A binder to this site on the head-tail joining protein of Microcystis faces a mixed surface. Aromatic and aliphatic side chains, which favor burial, lie beside acids, amides and backbone groups that need hydrogen-bond partners once water is displaced. The binder, a nanobody, must cover the former without stranding the latter.

Target sequence: MLNENLDTFLDLDHFAVTATLGNVAVKVIFDDTFAAFELGAEGRSITAFGKSSDLINVSHGDGIEVNGIDYVVVGVQPQGDGAFTLLILKQQ

Starting nanobody: QVQLVESGGGLVQTGDSLRLSCAASGRTFSINIMGWFRQAPGKERELVAAIQWSRGSTYYADFAKGRFTISRDNAKNMLYLRMSSLKPEDTAVYYCAAFVLLYTGDPSERKIYWGQGTQVTVSS

A model of the two together, with the target as the first chain:
Amino acid sequence: MLNENLDTFLDLDHFAVTATLGNVAVKVIFDDTFAAFELGAEGRSITAFGKSSDLINVSHGDGIEVNGIDYVVVGVQPQGDGAFTLLILKQQ
Amino acid sequence: QVQLVESGGGLVQTGDSLRLSCAASGRTFSINIMGWFRQAPGKERELVAAIQWSRGSTYYADFAKGRFTISRDNAKNMLYLRMSSLKPEDTAVYYCAAFVLLYTGDPSERKIYWGQGTQVTVSS
């Protein structure tokens, strides 16, 4: 069975921005306004997607700053292969 | 969950221009990044250009810079690649791809969706 491997086809760092977790800078793909809509459902979320190694100590309730705006982590979802982690964010 | 259909390929001459289109349908709200890839016979599939769907940030492979332009129309769920100054080495099957980074916990979700490809042949 072929694995889906994002790193094989796309270097995610090309789209990453720098976010601050406490005093640590990490690279994440940030999405804060997306609503693409064909089927009548909305899937909008504020998210940060990054390497699990960069996000290893992130927990629900932690603060993260992106582009000068503070967010709180309300979800932490490791990807199935473990290489990437999705953070669900809420603006404070 | 996402279907991608490419069009616009064909046989052209060195120096010509060509516009590829990709129609996306299905659960398109889940798409984070779209891109164009190409694969020549006996070679590995390689990135041509990619665009972050919501923010419009773009990336180009070195061989595409200055010659190719990626664009999108969010209202129509269309991705485009305008290719100019085409060379014989641009001959390949061109694939549209959609990258879904959001994880909802559904085991049937894929991270990458591919179209079937459209052939571009550039004669000398």

All structures and binding outcomes here come from computation, not measurement. Numbering runs sequentially along each chain rather than by an antibody scheme, and residues belong to the binder unless called the target's. Each design is built from and compared with the incumbent, the best so far, which is initially the starting nanobody.

## Design 1: G26K+Q52I

G26 in CDR1 has no lasting target contact. Q52 in CDR2 rests on target F15 and hydrogen-bonds to the backbone of target F30. The pair is predicted to bind worse and is dropped. No reliable pose emerges. Isoleucine cannot make glutamine's side-chain hydrogen bond, a plausible cost, although K26 may also contribute.

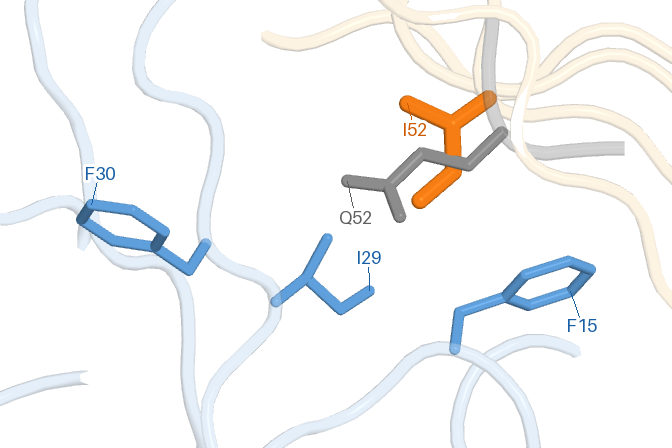
Q52I near target F15, I29 and F30, with the old side chain gray, the new one orange and target residues blue. These views use one predicted model apiece and draw its polar contacts as dashes; the text follows the consensus of the predictions, so the two can differ.

## Design 2: S57V+K111N

S57 in CDR2 grazes target F15. K111 in CDR3 lies against target E4 and L6, with a backbone hydrogen bond to the former. The modelled interface improves, making this the incumbent. In a shifted pose, V57 settles against target F15, while N111 hydrogen-bonds to target Q79 and the backbone of target G80. Valine offers nonpolar surface to a ring and asparagine offers an amide to polar groups, so either could explain the gain.

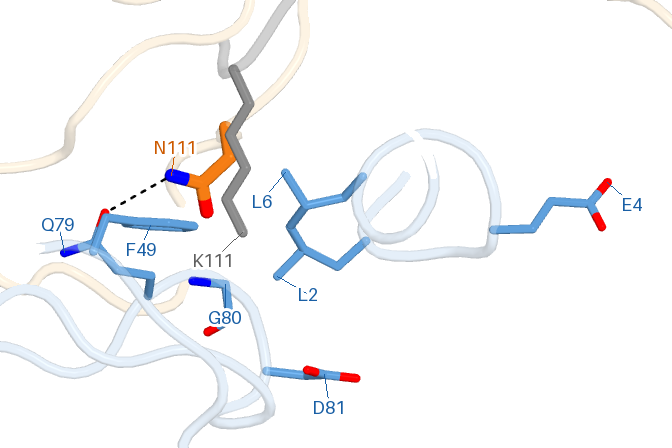
K111N with target E4, L6, Q79 and G80.

## Design 3: I33W+E109G

I33 in CDR1 sits among target F9, F15 and I29, while E109 in CDR3 has no steady partner. The result is a large predicted loss, with no dependable pose, and the incumbent stays. Tryptophan may be too bulky for this hydrophobic cluster, or glycine may loosen CDR3.

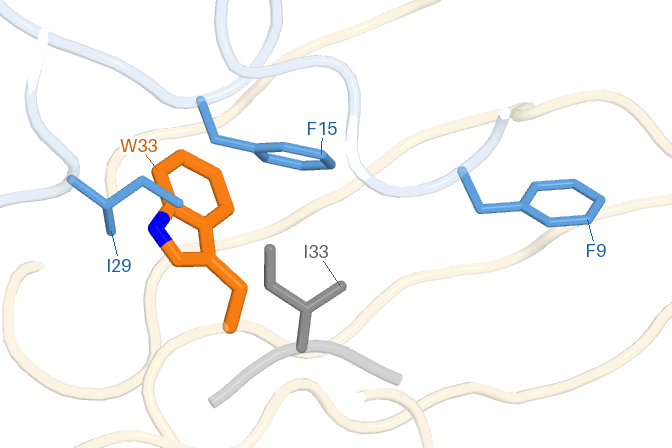
I33W with target F9, F15 and I29.

## Design 4: F29Y+L101G

F29 in CDR1 touches target F37 and E38, and L101 in CDR3 covers target F49 and L86. These substitutions are expected to reduce affinity and are discarded. Y29 retains only target F37, G101 scarcely reaches the surface, and L102 loses its backbone hydrogen bond to target Q79. Glycine probably leaves a hydrophobic patch uncovered and the loop less ordered.

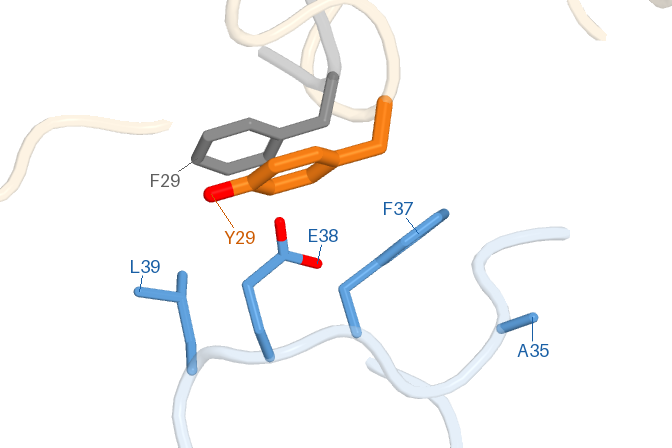
F29Y with target F37, E38 and L39.

## Design 5: F99G+L102R+N111K

All three lie in CDR3. F99 contacts target L6, F9 and F49, L102 bonds through its backbone to target Q79, and N111 bonds to target Q79 and G80. The combination is predicted to destabilize the complex and is rejected. The pose moves, G99 and R102 make only glancing contact, and K111 finds no stable partner. Losing both aromatic packing and hydrogen bonds is the likely cause.

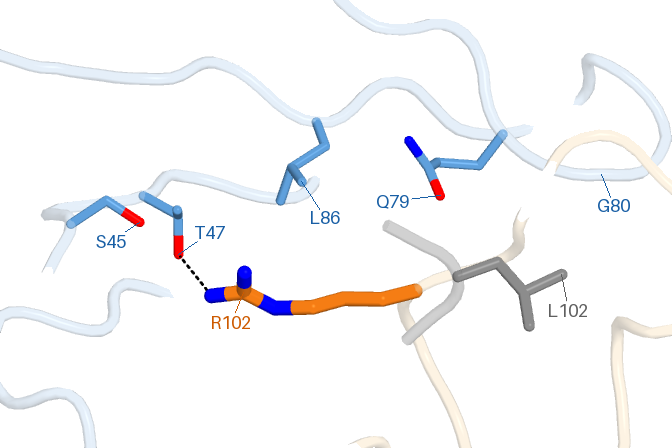
L102R with target S45, T47, Q79 and L86.

## Design 6: F99Y+Y103F

F99 lies against target L6, F9 and F49, and Y103 in CDR3 against target L39 and L86. Predicted binding is essentially unchanged, so the incumbent stands. Y99 adds target L10 to its contacts, and F103 meets target T47, L86 and I88. Both positions keep a ring, which may matter more than the hydroxyl, though opposing effects could cancel.

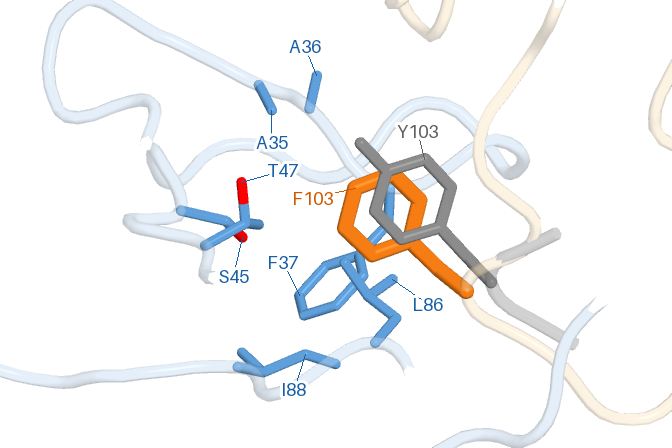
Y103F with target T47, L86 and I88.

## Design 7: F99Y+L101Y+P107T

F99 and L101 share target F49, with the former also reaching target L6 and F9 and the latter target L86. P107 in CDR3 has no regular contact. This design is predicted to bind better and becomes the incumbent.

The pose shifts. Y99 meets target F9, L10 and F49, Y101 keeps leucine's partners, and T107 stays clear of the target. T104 gains a backbone hydrogen bond to target Q77. A broader ring at 101 or a loop freed from proline may help, but no substitution is isolated.

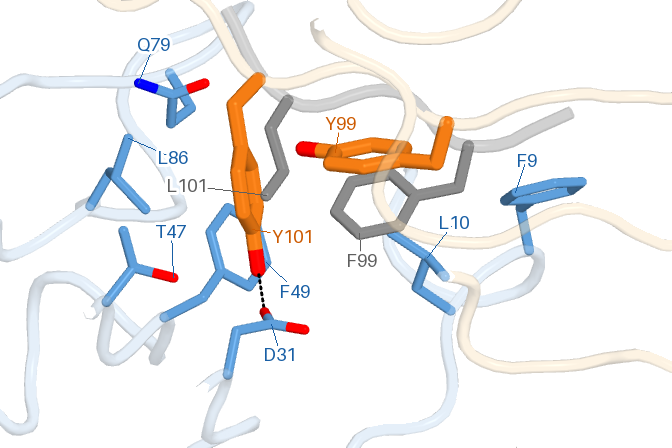
F99Y+L101Y with target F9, L10, F49 and L86.

## Design 8: S54F+I112V

S54 in CDR2 hydrogen-bonds to target D31, and I112 in CDR3 brushes target L6 and F9. The modelled interface holds about level, and neither substitution is kept. F54 gives up the bond but leans on target T33, while V112 contacts target L6. New packing may offset the lost polar interaction.

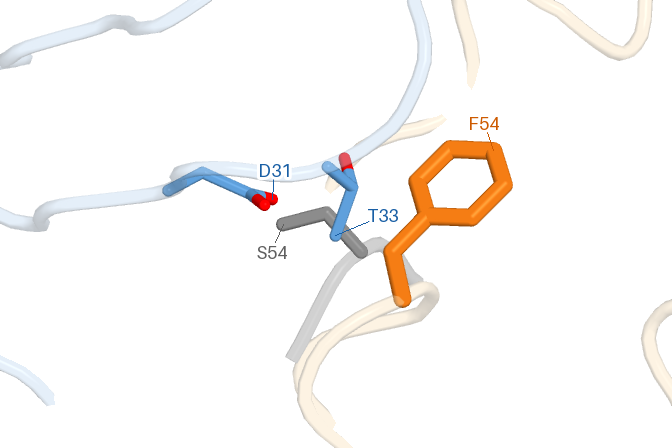
S54F with target D31 and T33.

## Design 9: R55L+I112V

R55 in CDR2 hydrogen-bonds to the backbone of target F30, and I112 lightly touches target L6 and F9. Affinity is expected to fall sharply, so the incumbent remains. No trustworthy pose is found. Since design 8 accommodates I112V, suspicion falls on R55L, which removes a charged hydrogen-bond donor near acidic target residues.

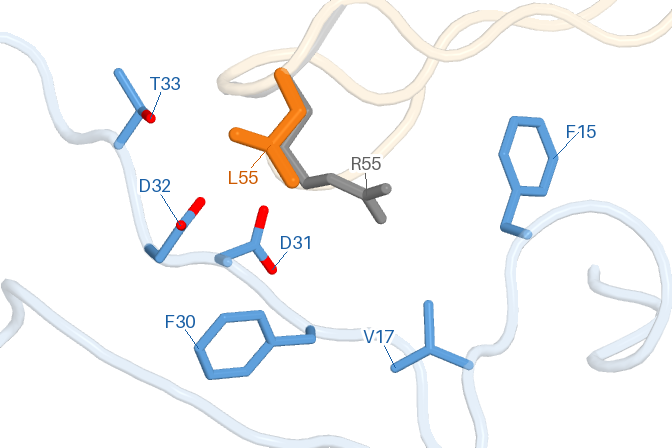
R55L, with the variant laid onto the earlier pose, near target F30, D31 and D32.

## Design 10: N32Y+V57D+Y101N

N32 in CDR1 skims target I29, V57 rests on target F15, and Y101 covers target F49 and L86. The modelled interface deteriorates greatly, and the set is dropped. In a shifted pose, Y32 reaches target D31 and L86 and hydrogen-bonds to target T47. However, D57 puts a charge against target F15, N101 hardly touches the surface, and Y103 leaves target L86 and I88. Polar side chains probably suit these hydrophobic patches poorly.

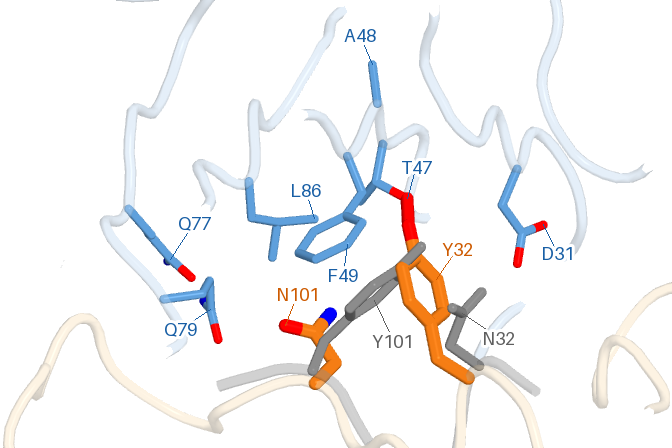
N32Y+Y101N with target D31, T47, F49 and L86.

## Design 11: F29W+L102F

F29 contacts target E38, and L102 makes its backbone hydrogen bond to target Q79. The outcome is a predicted loss, leaving the incumbent in place. W29 only grazes target L39, whereas F102 keeps the bond and adds packing against target Q79 and G80. These contacts do not clearly explain the decline.

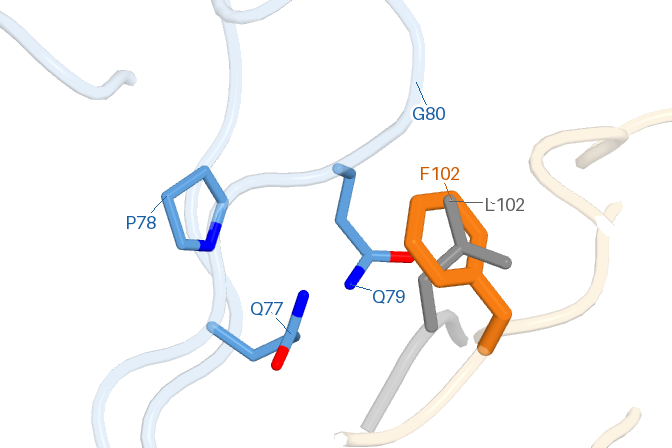
L102F with target Q77, P78, Q79 and G80.

## Design 12: R55Y+Y99F+I112K

R55 bonds to the backbone of target F30, Y99 contacts target F9, L10 and F49, and I112 skims target L6 and F9. Together the substitutions are predicted to bind far worse and are rejected. Yet Y55 meets target D31 and bonds to the backbone of target D32, F99 adds target L6, and K112 bonds to the backbone of target E4 and N5. Added contacts evidently need not help. Losing R55 is a suspect, as in design 9.

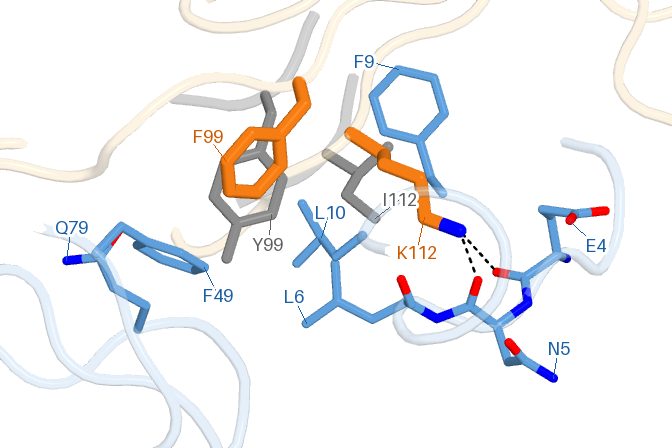
Y99F+I112K with target E4, N5, L6, F9 and F49.

## Design 13: F29L+R55S+Y99N

F29 touches target E38, R55 bonds to the target F30 backbone, and Y99 lies on target F9, L10 and F49. This trio is predicted to destabilize the complex severely and is discarded. The nanobody adopts a different pose, with L29 brushing target S45 and I88 and neither S55 nor N99 holding a contact. Shortening side chains in both CDR2 and CDR3 may remove the anchors that orient it.

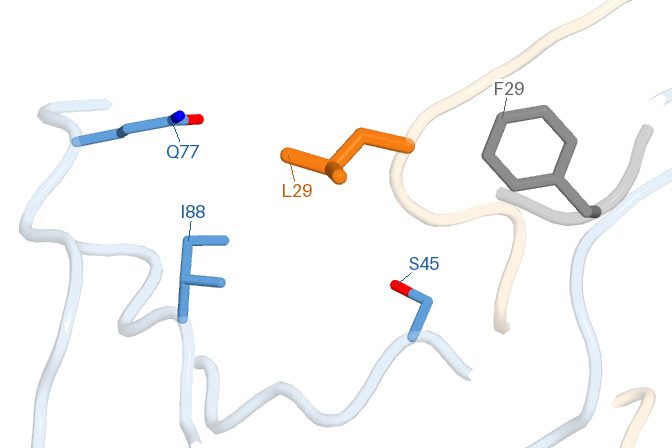
F29L, with the old binder laid onto the new pose, near target S45, Q77 and I88.

## Design 14: L102P+N111Q

L102, through its backbone, and N111 both hydrogen-bond to target Q79, and N111 also bonds to target G80. A large predicted loss follows, and the incumbent is retained. As the pose shifts, these bonds vanish, leaving P102 against target Q79 and Q111 against target L6. Y101 and Y103 also lose hydrophobic partners. Proline restricts the backbone and lacks an amide hydrogen, while glutamine may be too long for asparagine's bonding geometry.

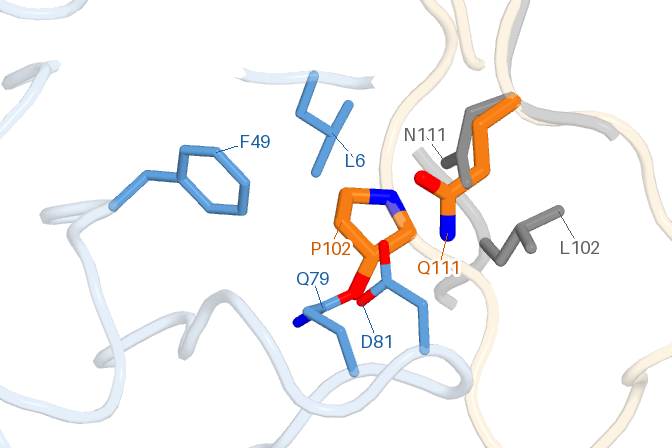
L102P+N111Q, with the old binder laid onto the new pose, near target L6, F49 and Q79.

## Design 15: V57F+Y59L

In CDR2, V57 touches target F15, and Y59 lies against target H14 and F15. The pair is expected to reduce affinity and is not kept. Both replacements preserve those contacts, and L59 adds target D11, so the cause is unclear. Leucine may match the target's rings less well than tyrosine, or F57 may crowd them.

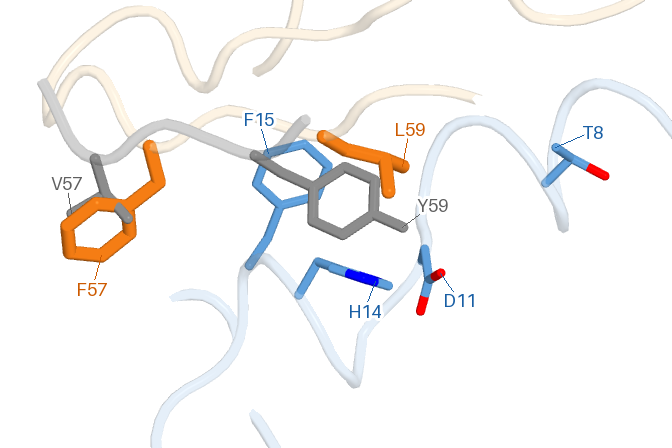
V57F+Y59L with target D11, H14 and F15.

## Design 16: F29S+A97G

F29 rests against target E38, and A97, at the base of CDR3, against target F9. These substitutions are predicted to stabilize the complex, giving a new incumbent. S29 has no persistent contact, and G97 only grazes target F9. Elsewhere, N32 gains a hydrogen bond to target D31, Y103 reaches target T47 and I112 reaches target E4, while Y99 loses target L10. Smaller side chains may let the neighboring loops settle.

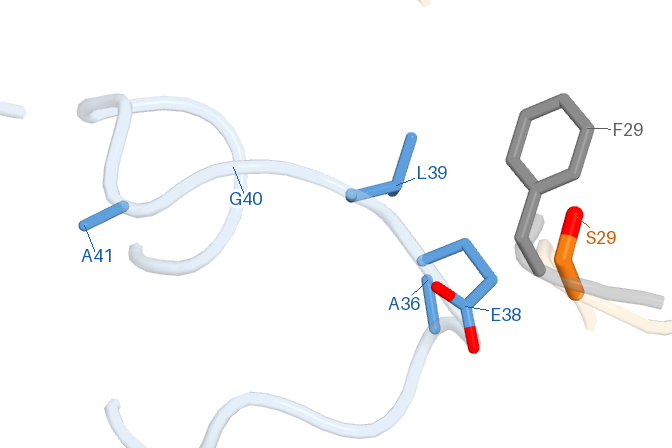
F29S with target A36, E38 and L39.

## Design 17: N32L+A50M

N32 hydrogen-bonds to target D31, and A50 in CDR2 touches target F15. The modelled interface deteriorates, so the incumbent stays. L32 contacts target I29 and F49, and M50 spans target F9 and F15. But the pose shifts, Q52 loses its bond to target D31, and Y101 leaves target F49. The added bulk may displace existing interactions.

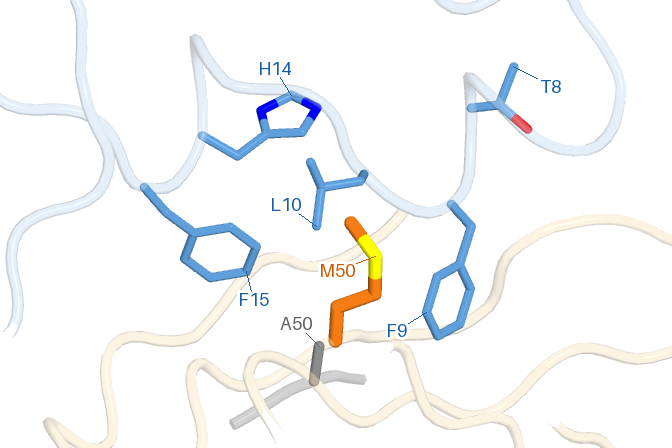
A50M with target F9, L10 and F15.

## Design 18: Y103H+N111A

Y103 covers target T47, L86 and I88, and N111 hydrogen-bonds to target Q79 and G80. The design is predicted to bind much worse and is dropped. It yields no credible pose. Histidine is smaller and more polar than tyrosine, and alanine cannot form side-chain hydrogen bonds, so either could undermine CDR3.

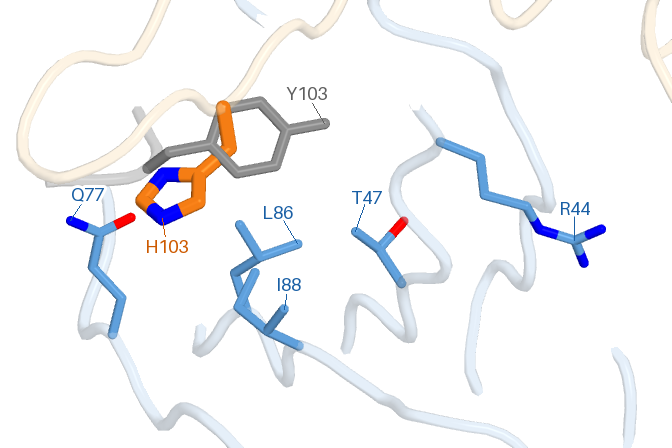
Y103H with target T47, L86 and I88.

## Design 19: I51V+G105R

I51 in CDR2 just brushes target F15, and G105 in CDR3 has no sustained contact. The pair is expected to enhance affinity and becomes the incumbent. V51 remains marginal, R105 lies against target P78, and N32 loses its bond to target D31. Arginine's long side chain plausibly extends the interface, although I51V may share the credit.

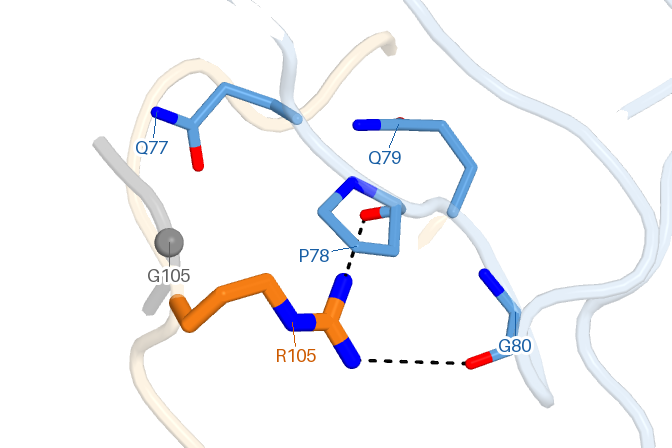
G105R with target Q77, P78, Q79 and G80.

## What this target asks of a binder

Design 19 is the best overall, carrying F29S+I51V+S57V+A97G+F99Y+L101Y+G105R+P107T+K111N. Its interface is modelled with confidence, and it is predicted to bind far better than the starting nanobody.

Final sequence: QVQLVESGGGLVQTGDSLRLSCAASGRTSSINIMGWFRQAPGKERELVAAVQWSRGVTYYADFAKGRFTISRDNAKNMLYLRMSSLKPEDTAVYYCGAYVYLYTRDTSERNIYWGQGTQVTVSS

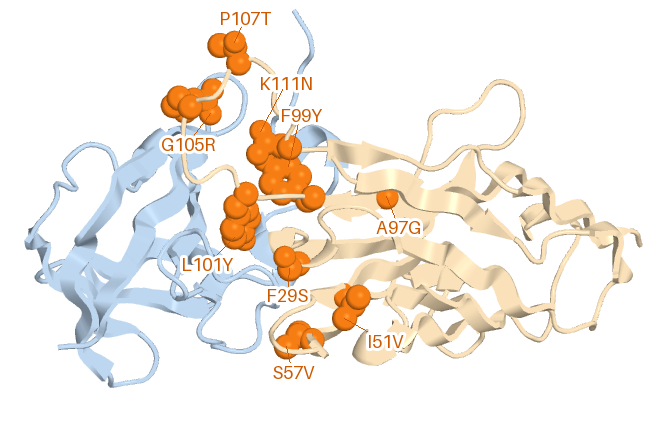
The whole final complex, with the target pale blue, the binder pale orange and side chains that differ from the start as orange spheres.

Because substitutions come in groups, preferences at single positions are inferences. The predictions favor aromatic side chains across CDR3: Y99 on target L6, F9 and F49, Y101 on target F49 and L86, and Y103 on target T47, L86 and I88. Framework F37 and W114 also cover target F9. Around target F15, they favor compact nonpolar side chains at 33, 50 and 57, together with the ring of Y59.

At the polar edges, the predictions favor Q52 and R55 near target F30 and D31, asparagine at 111 for target Q79 and G80, and a backbone at 102 able to bond to target Q79. Serine at 29, glycine at 97 and arginine at 105 accompany predicted gains.

They disfavor glycine or asparagine at 99 and 101, extra bulk or charge around target F15, proline at 102, and replacement of R55 or N111. New contacts that come at the expense of these anchors are not expected to improve binding.